Side-chain swaps in a minibinder against an HVO-2833 domain protein

The surface that the binder covers is a mix of helix, strand and loop, where exposed tryptophans, tyrosines and leucines lie among acidic side chains. It belongs to an HVO-2833 C-terminal domain-containing protein from Halobacteria.

Target sequence: MQTGEDTDALQAAPDWKMTGLGRFAVYGLQFFLAGEPPFWYAPDEELPPAEVVCHTLLLDSGSRRVSYSMLLIEAEDIDQETLVETAQWYDLEPTVKALYRPLQGDFDRPDDLPVILPKKDEYMALKEQYGVA

Starting binder, 81 residues: SLSPEEIIEKVREALKKVAEKGSLRDLVLIRLTMSPKQFAEVGLKMLRELREFREKHNIKGIEKIVKRQEKAVSKYLKRNQ

This is the structural model for those sequences.
């Protein structure tokens, strides 16, 4: 588990990229993350938003992370096929597929899903708050 | 926090899942939750485990993880010389 004191060491290592919720700021989604440690990733290659979604859900798939992941998917217009393919590496295919239900207009919340989906009004308010069309 | 030996045991358990199911989930999770201090302690040993696994198995995705770990270890060593 990363701590706040480790942040200074990571800032001295510019090749390491932040991932998880902290990276959403790169896409204009600046969340208040008090008490959330940054998670760092040192890729040889680009860190695409589909990977950032998967890292976020891998670290914690609670309802807050689900809602924020939906925001990033819409903000970056992440193709479902691309995200599902990425999710295969992380064993997150059912989770990712569940997120596309409300993103495609189906805000039913069956109780057999691997995550808790937001209500339509909650998600729409979140989109307005963070300026996601 | 986990000791260096505990982290390496988790790496070995995660690699068993890669061999059994092709799932990189646990292996990537270990890497994502590794602090810089933990990386300094076990980063090279983790790389050795990954390389040994690569030699024994032909699994897609593992080569990418090996190369990522090689680059991270190399950059870490250059900074601390």
């Amino acid at each position: 588990m990363q701590t706040g004191e480790d942040t200074d060491a990571l800032q001295a290592a510019p090749d390491w990229k932040m991932t998880g919720l902290g990276r959403f700021a790169v896409y204009g989604l600046q969340f208040f993350l008090a008490g959330e440690p940054p998670f760092w990733y040192a890729p040889d290659e680009e860190l695409p938003p589909a990977e950032v979604v998967c890292h976020t859900l891998l670290l914690d798939s609670g309802s807050r992370r689900v809602s924020y992941s939906m925001l990033l998917i819409e903000a970056e217009d992440i193709d479902q096929e691309t995200l599902v393919e990425t999710a295969q590496w992380y064993d997150l295919e059912p989770t990712v597929k569940a997120l596309y239900r409300p993103l495609q207009g189906d805000f039913d919340r069956p109780d057999d899903l691997p995550v808790i989906l937001p209500k339509k009004d909650e998600y729409m308010a979140l989109k307005e708050q963070y300026g996601v069309a | 926090s986990l000791s260096p030996e505990e982290i390496i045991e988790k790496v070995r358990e995660a690699l068993k899942k890669v061999a059994e199911k092709g799932s990189l989930r646990d292996l990537v999770l270990i890497r994502l939750t590794m602090s810089p201090k933990q990386f300094a302690e076990v980063g090279l040993k983790m790389l050795r485990e990954l390389r040994e696994f690569r030699e024994k198995h032909n699994i897609k995705g593992i080569e990418k993880i090996v190369k990522r770990q090689e680059k991270a270890v190399s950059k870490y060593l250059k900074r601390n010389q």

All structures and outcomes here are computed rather than measured, with each effect inferred by comparing modelled interfaces.

At the start, binder helix 2 lies against target Y41, H55, L58, L59, W89 and Y90. Helix 3 meets target L10 and W16, and helix 4 brings basic side chains to target D15, D44 and E45. Each candidate is made from the parent, the best design so far, and every swap is in the binder.

Candidate 1 swaps R to F at position 25 and L to F at position 29, and is expected to reduce affinity sharply. In the parent, both helix 2 residues rest against target L58, and L29 also meets target L59. The candidate cannot be placed reliably on the target. The rings may be too bulky here, though neither swap is tested alone.

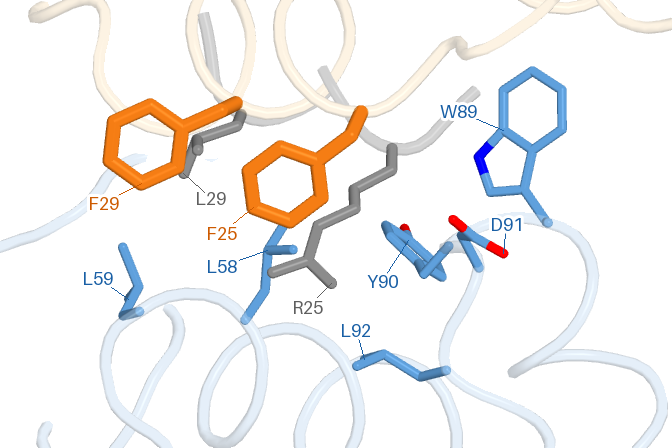
R to F at position 25 and L to F at position 29 near target L58 and L59, with old side chains gray, new ones orange and target residues blue. In every panel, a dashed line is a polar contact in that particular model; the discussion ignores those that don't recur across predictions.

Candidate 2, M to Y at position 34, is predicted to be harmless, with no real gain. The methionine, in the loop after helix 2, only grazes target Q2, and the tyrosine finds no lasting partner, so this side chain probably contributes little. The parent stays.

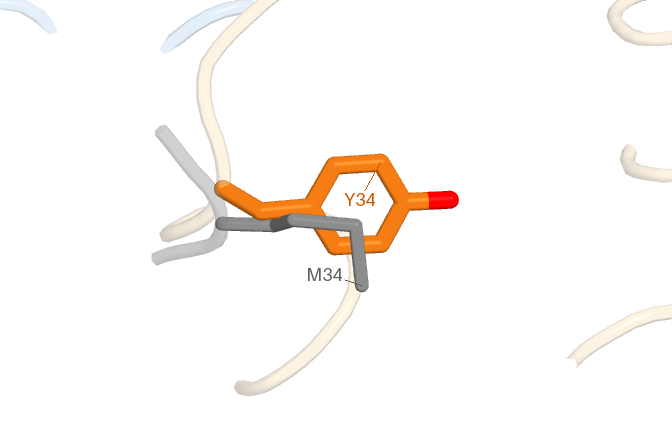
M to Y at position 34, with no target residue close enough to draw.

Candidate 3 combines L to N at position 29, R to N at position 68 and R to K at position 79, a set predicted to be harmful. Binder N29 only brushes target L58 and L59. On helix 4, N68 loses arginine's hydrogen bond to target Y41 and salt bridge to target E45, while K79 trades a salt bridge with target D15 for contact with target A12. Any of these losses could be responsible.

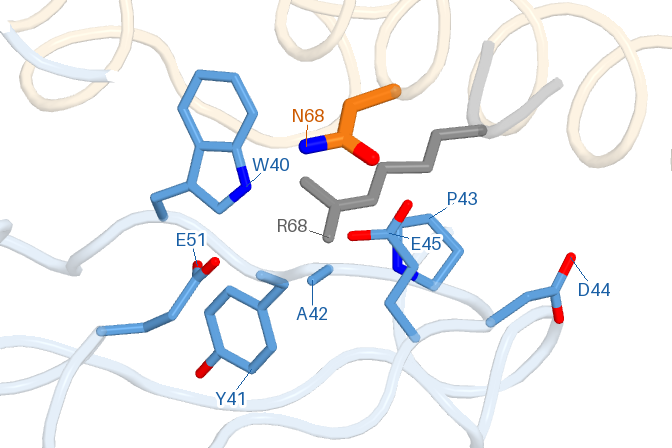
R to N at position 68, near target Y41, D44 and E45.

Candidate 4 swaps L to D at position 32 and is predicted to be very harmful. The leucine on helix 2 sits against target Y41 and H55, and with aspartate no dependable binding arrangement emerges. The likely cause is the cost of burying a charge where a hydrophobic side chain fits.

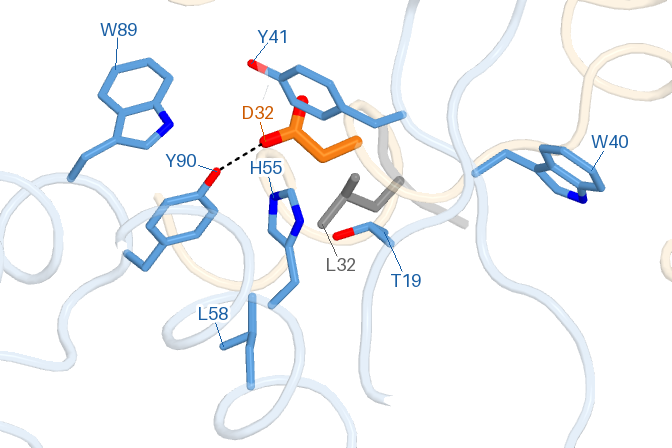
L to D at position 32, among target T19, Y41 and H55.

Candidate 5, with S to T at position 35 and R to Q at position 68, is expected to enhance affinity. Loop position 35 stays marginal, skimming target W40 instead of the target's N-terminus. Binder Q68 gives up the salt bridge but still touches target E45, keeps the hydrogen bond to target Y41 and adds target A42. The binder shifts, bringing its R31 and K64 to target Y41 and its K71 to target P43. Glutamine is longer than the asparagine tried earlier, so reach may matter more than charge, although neither swap is isolated. This becomes the parent.

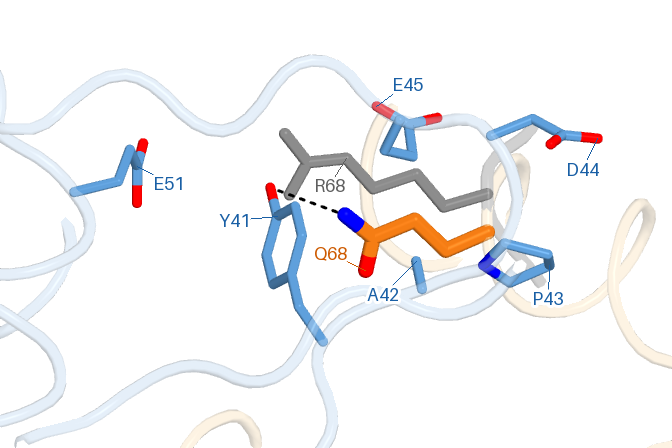
R to Q at position 68, beside target Y41, A42 and E45.

In candidate 6, S to E at position 23 is expected to reduce affinity. The serine, just before helix 2, hydrogen-bonds to target D91, whereas glutamate makes no stable contact. Repulsion between the two carboxylates is a plausible reason.

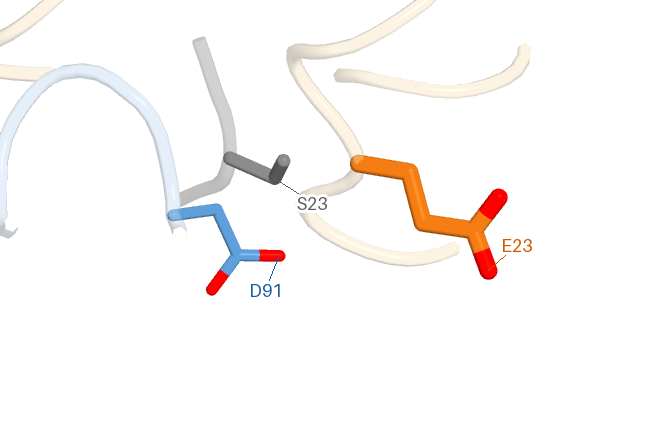
S to E at position 23, with target D91.

Candidate 7 swaps K to F at position 64 and is predicted to be harmful. This helix 4 lysine hydrogen-bonds to target Y41 and forms a salt bridge with target E51. Phenylalanine can do neither and only glances off target E51 and Y90, which suggests the site prefers a polar, positive tip.

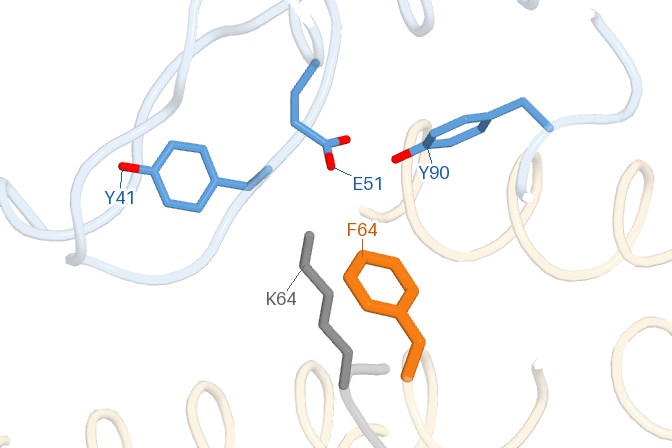
K to F at position 64, near target Y41, E51 and Y90.

Candidate 8, K to Y at position 60, is expected to reduce affinity. The lysine, in the loop before helix 4, lies on target W89, while tyrosine instead touches and hydrogen-bonds to target Q88. That bond apparently fails to offset wider losses, as binder R31 leaves target Y41 and binder P36 leaves target W40.

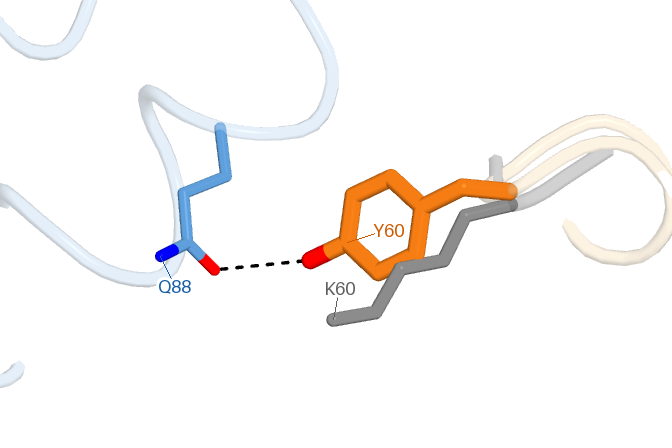
K to Y at position 60 beside target Q88, with the old binder laid onto the new pose.

Candidate 9 swaps K to E at position 60, which is predicted to be harmful. Glutamate loses target W89, and the binder shifts so that helix 2 meets target W40 while contacts with target Y41 fall away. Both replacements suggest that lysine lying along the tryptophan ring helps steady this parent.

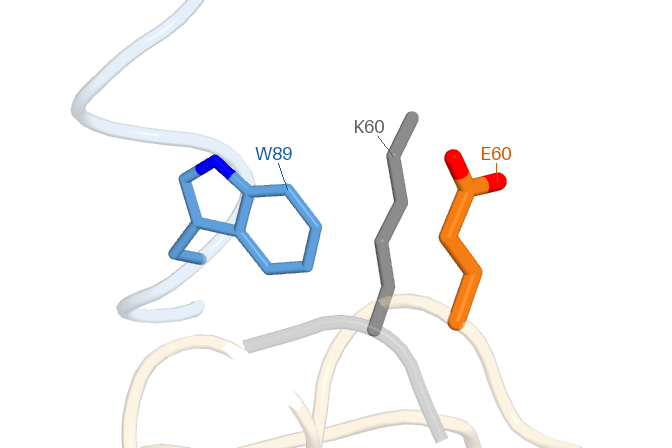
K to E at position 60, with target W89.

Candidate 10 pairs V to D at position 28 with K to R at position 60, and is expected to reduce affinity greatly. On helix 2, D28 keeps valine's contact with target Y90 but loses target L58. Binder R60 fails to hold target W89 despite its positive charge, and the binder moves. A carboxylate in the hydrophobic face is probably costly, but the two effects cannot be separated.

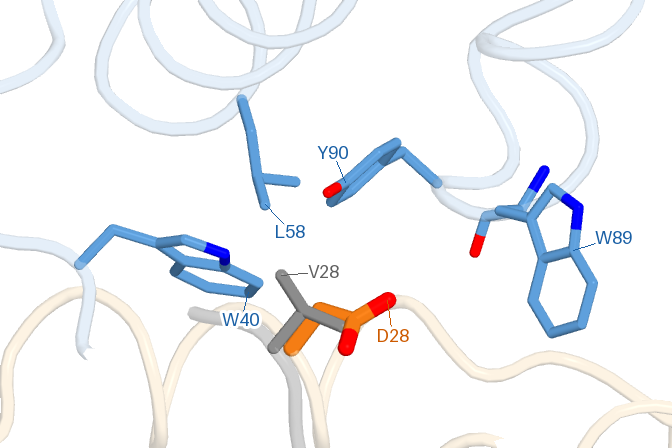
V to D at position 28, among target L58, W89 and Y90.

Candidate 11 carries R to Y at position 25, K to F at position 37 and K to I at position 71, together predicted to be very harmful. In the parent, R25 leans on target L58, while K37 on helix 3 and K71 on helix 4 form salt bridges with target D8 and E45, respectively. The candidate has no trustworthy placement, perhaps partly because it sheds three positive charges facing an acidic target.

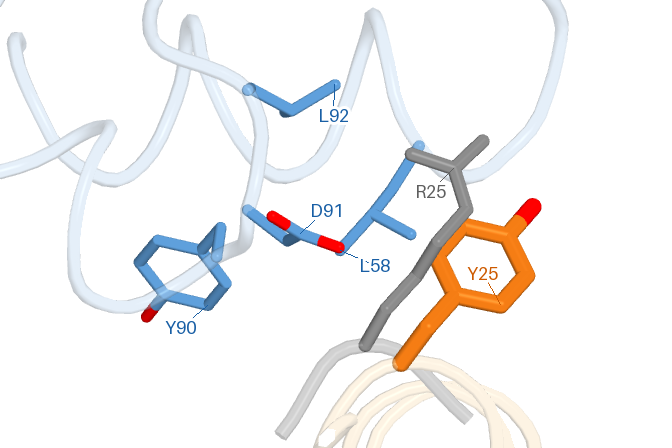
R to Y at position 25, near target L58, Y90 and D91.

Candidate 12 takes K to F at position 37 alone and is expected to reduce affinity. The ring reaches target E5, D6 and A9, but the salt bridge to target D8 disappears, as does binder R31's hold on target Y41. The setback is smaller than in candidate 11, implying that one or both of the other swaps add harm there.

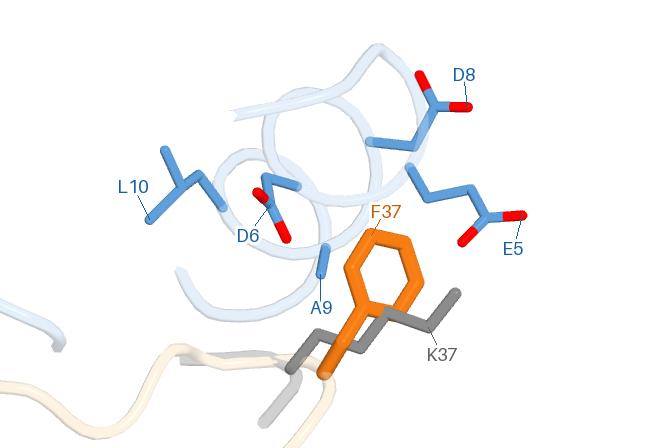
K to F at position 37, beside target E5, D6, D8 and A9.

Candidate 13 swaps M to A at position 34, K to N at position 37 and A to M at position 72, and is predicted to be harmful. Loop position 34 remains peripheral, and M72 on helix 4 keeps target W16 while adding target A42. Binder N37 loses the salt bridge to target D8 and scarcely reaches target D6, which may outweigh that addition.

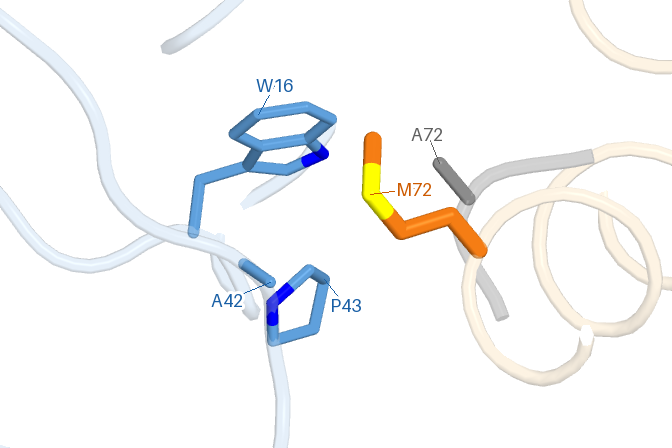
A to M at position 72, near target W16, A42 and P43.

In candidate 14, K to V at position 37 and F to M at position 39 are expected to reduce affinity. Binder M39 retains phenylalanine's contact with target W16, but V37 only brushes target D6 and A9. Every candidate lacking K37 fares worse, consistent with a useful charge pair at target D8.

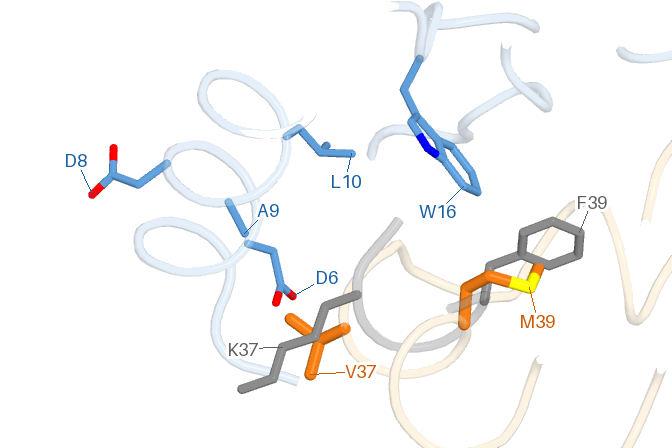
K to V at position 37 and F to M at position 39, with target D6, D8, A9 and W16.

Candidate 15, P to E at position 36, is predicted to be helpful. At the start of helix 3, proline touches target W16 and W40, whereas glutamate lies against target M1 and T3. Binder Q68 settles against target Y41, although binder K64 loses its hydrogen bond there. The longer, flexible side chain may suit the target's N-terminus, but these mixed changes do not fully explain the gain. The swap is carried forward.

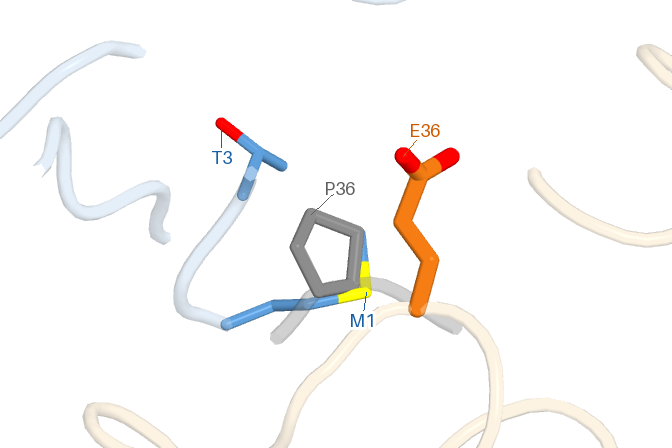
P to E at position 36 near target M1 and T3, with the old binder laid onto the new pose.

Candidate 16 combines L to V at position 24, F to Y at position 39 and R to A at position 79, and is expected to enhance affinity. On helix 2, V24 keeps the backbone hydrogen bond and side-chain contact with target W89 and adds target Y90. Binder Y39 still meets target M1 and W16, while A79 gives up target A13. A snugger valine could explain the gain, but no swap is isolated. Binder K60 also leaves target W89, so that contact seems dispensable here. This is the new parent.

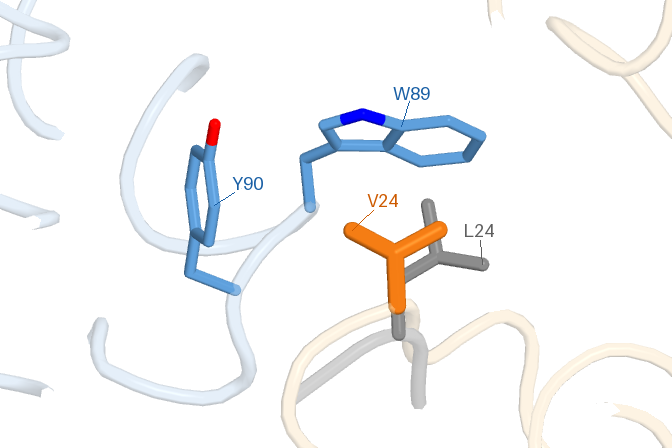
L to V at position 24, beside target W89 and Y90.

Candidate 17, with L to D at position 29, E to S at position 36 and I to L at position 65, is predicted to be severely harmful. In the parent these residues touch target L58, M1 and W89, respectively, and the candidate's position on the target is unresolved. Another aspartate on helix 2's hydrophobic face is a reasonable suspect, though the other swaps may contribute.

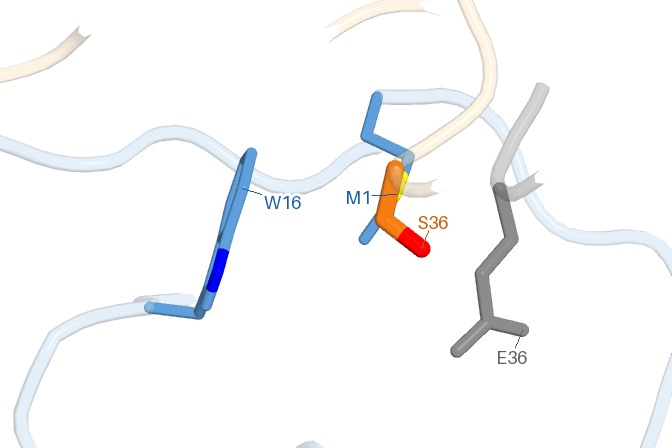
E to S at position 36 near target M1 and W16, with the candidate laid onto the parent's pose.

Candidate 18 swaps K to E at position 75 and is expected to enhance affinity. This helix 4 lysine has no consistent partner in the parent, while glutamate rests on target P43. Binder R31 gains contact with target Y41 and hydrogen bonds to the backbone of target W40 and Y41, although binder V28, E36 and Y39 lose target L58, M1 and W16, respectively. The benefit may come from this resettling as much as from the glutamate itself. The swap is kept.

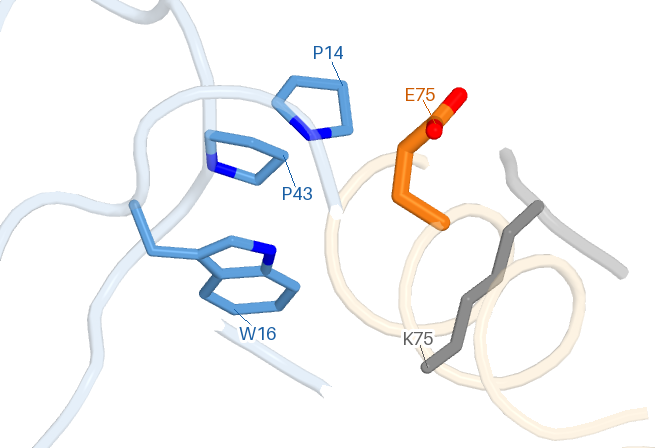
K to E at position 75, near target P14, W16 and P43.

Candidate 18 is the best design overall and is predicted to bind far better than the start, with a confidently modelled interface. It differs from the starting binder by V24, T35, E36, Y39, Q68, E75 and A79.

Final sequence: SLSPEEIIEKVREALKKVAEKGSVRDLVLIRLTMTEKQYAEVGLKMLRELREFREKHNIKGIEKIVKQQEKAVSEYLKANQ

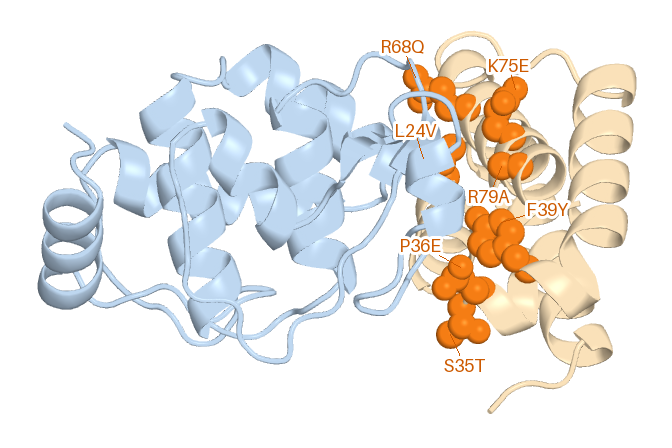
The whole final complex, with the target pale blue, the binder pale orange and side chains that differ from the start as orange spheres.

The predictions favor an aliphatic face on binder helix 2: V24 and V28 at the target's W89 and Y90 patch, L29 on target L58, and L32 against target Y41, H55 and L59. Arginines alongside them bond to the target backbone, R25 at target D91 and R31 at target W40 and Y41. On helix 4, the favored design sets I65 on target W89 and Y90, and A72 and Y76 on target W16. Longer polar side chains follow the neighboring strand and loop, with binder Q68 bonding to target Y41 and E45, binder K71 pairing with target E45, and binder E75 on target P43.

The predictions also favor serine at binder position 23, glutamate at 36 and lysines at 37, 60 and 64 over the alternatives tried. They disfavor aspartate in helix 2's hydrophobic face, an acid beside target D91, and nonpolar replacements for salt-bridging lysines. Aromatic rings at binder positions 25 and 29 also look risky, though they appear only in combined swaps.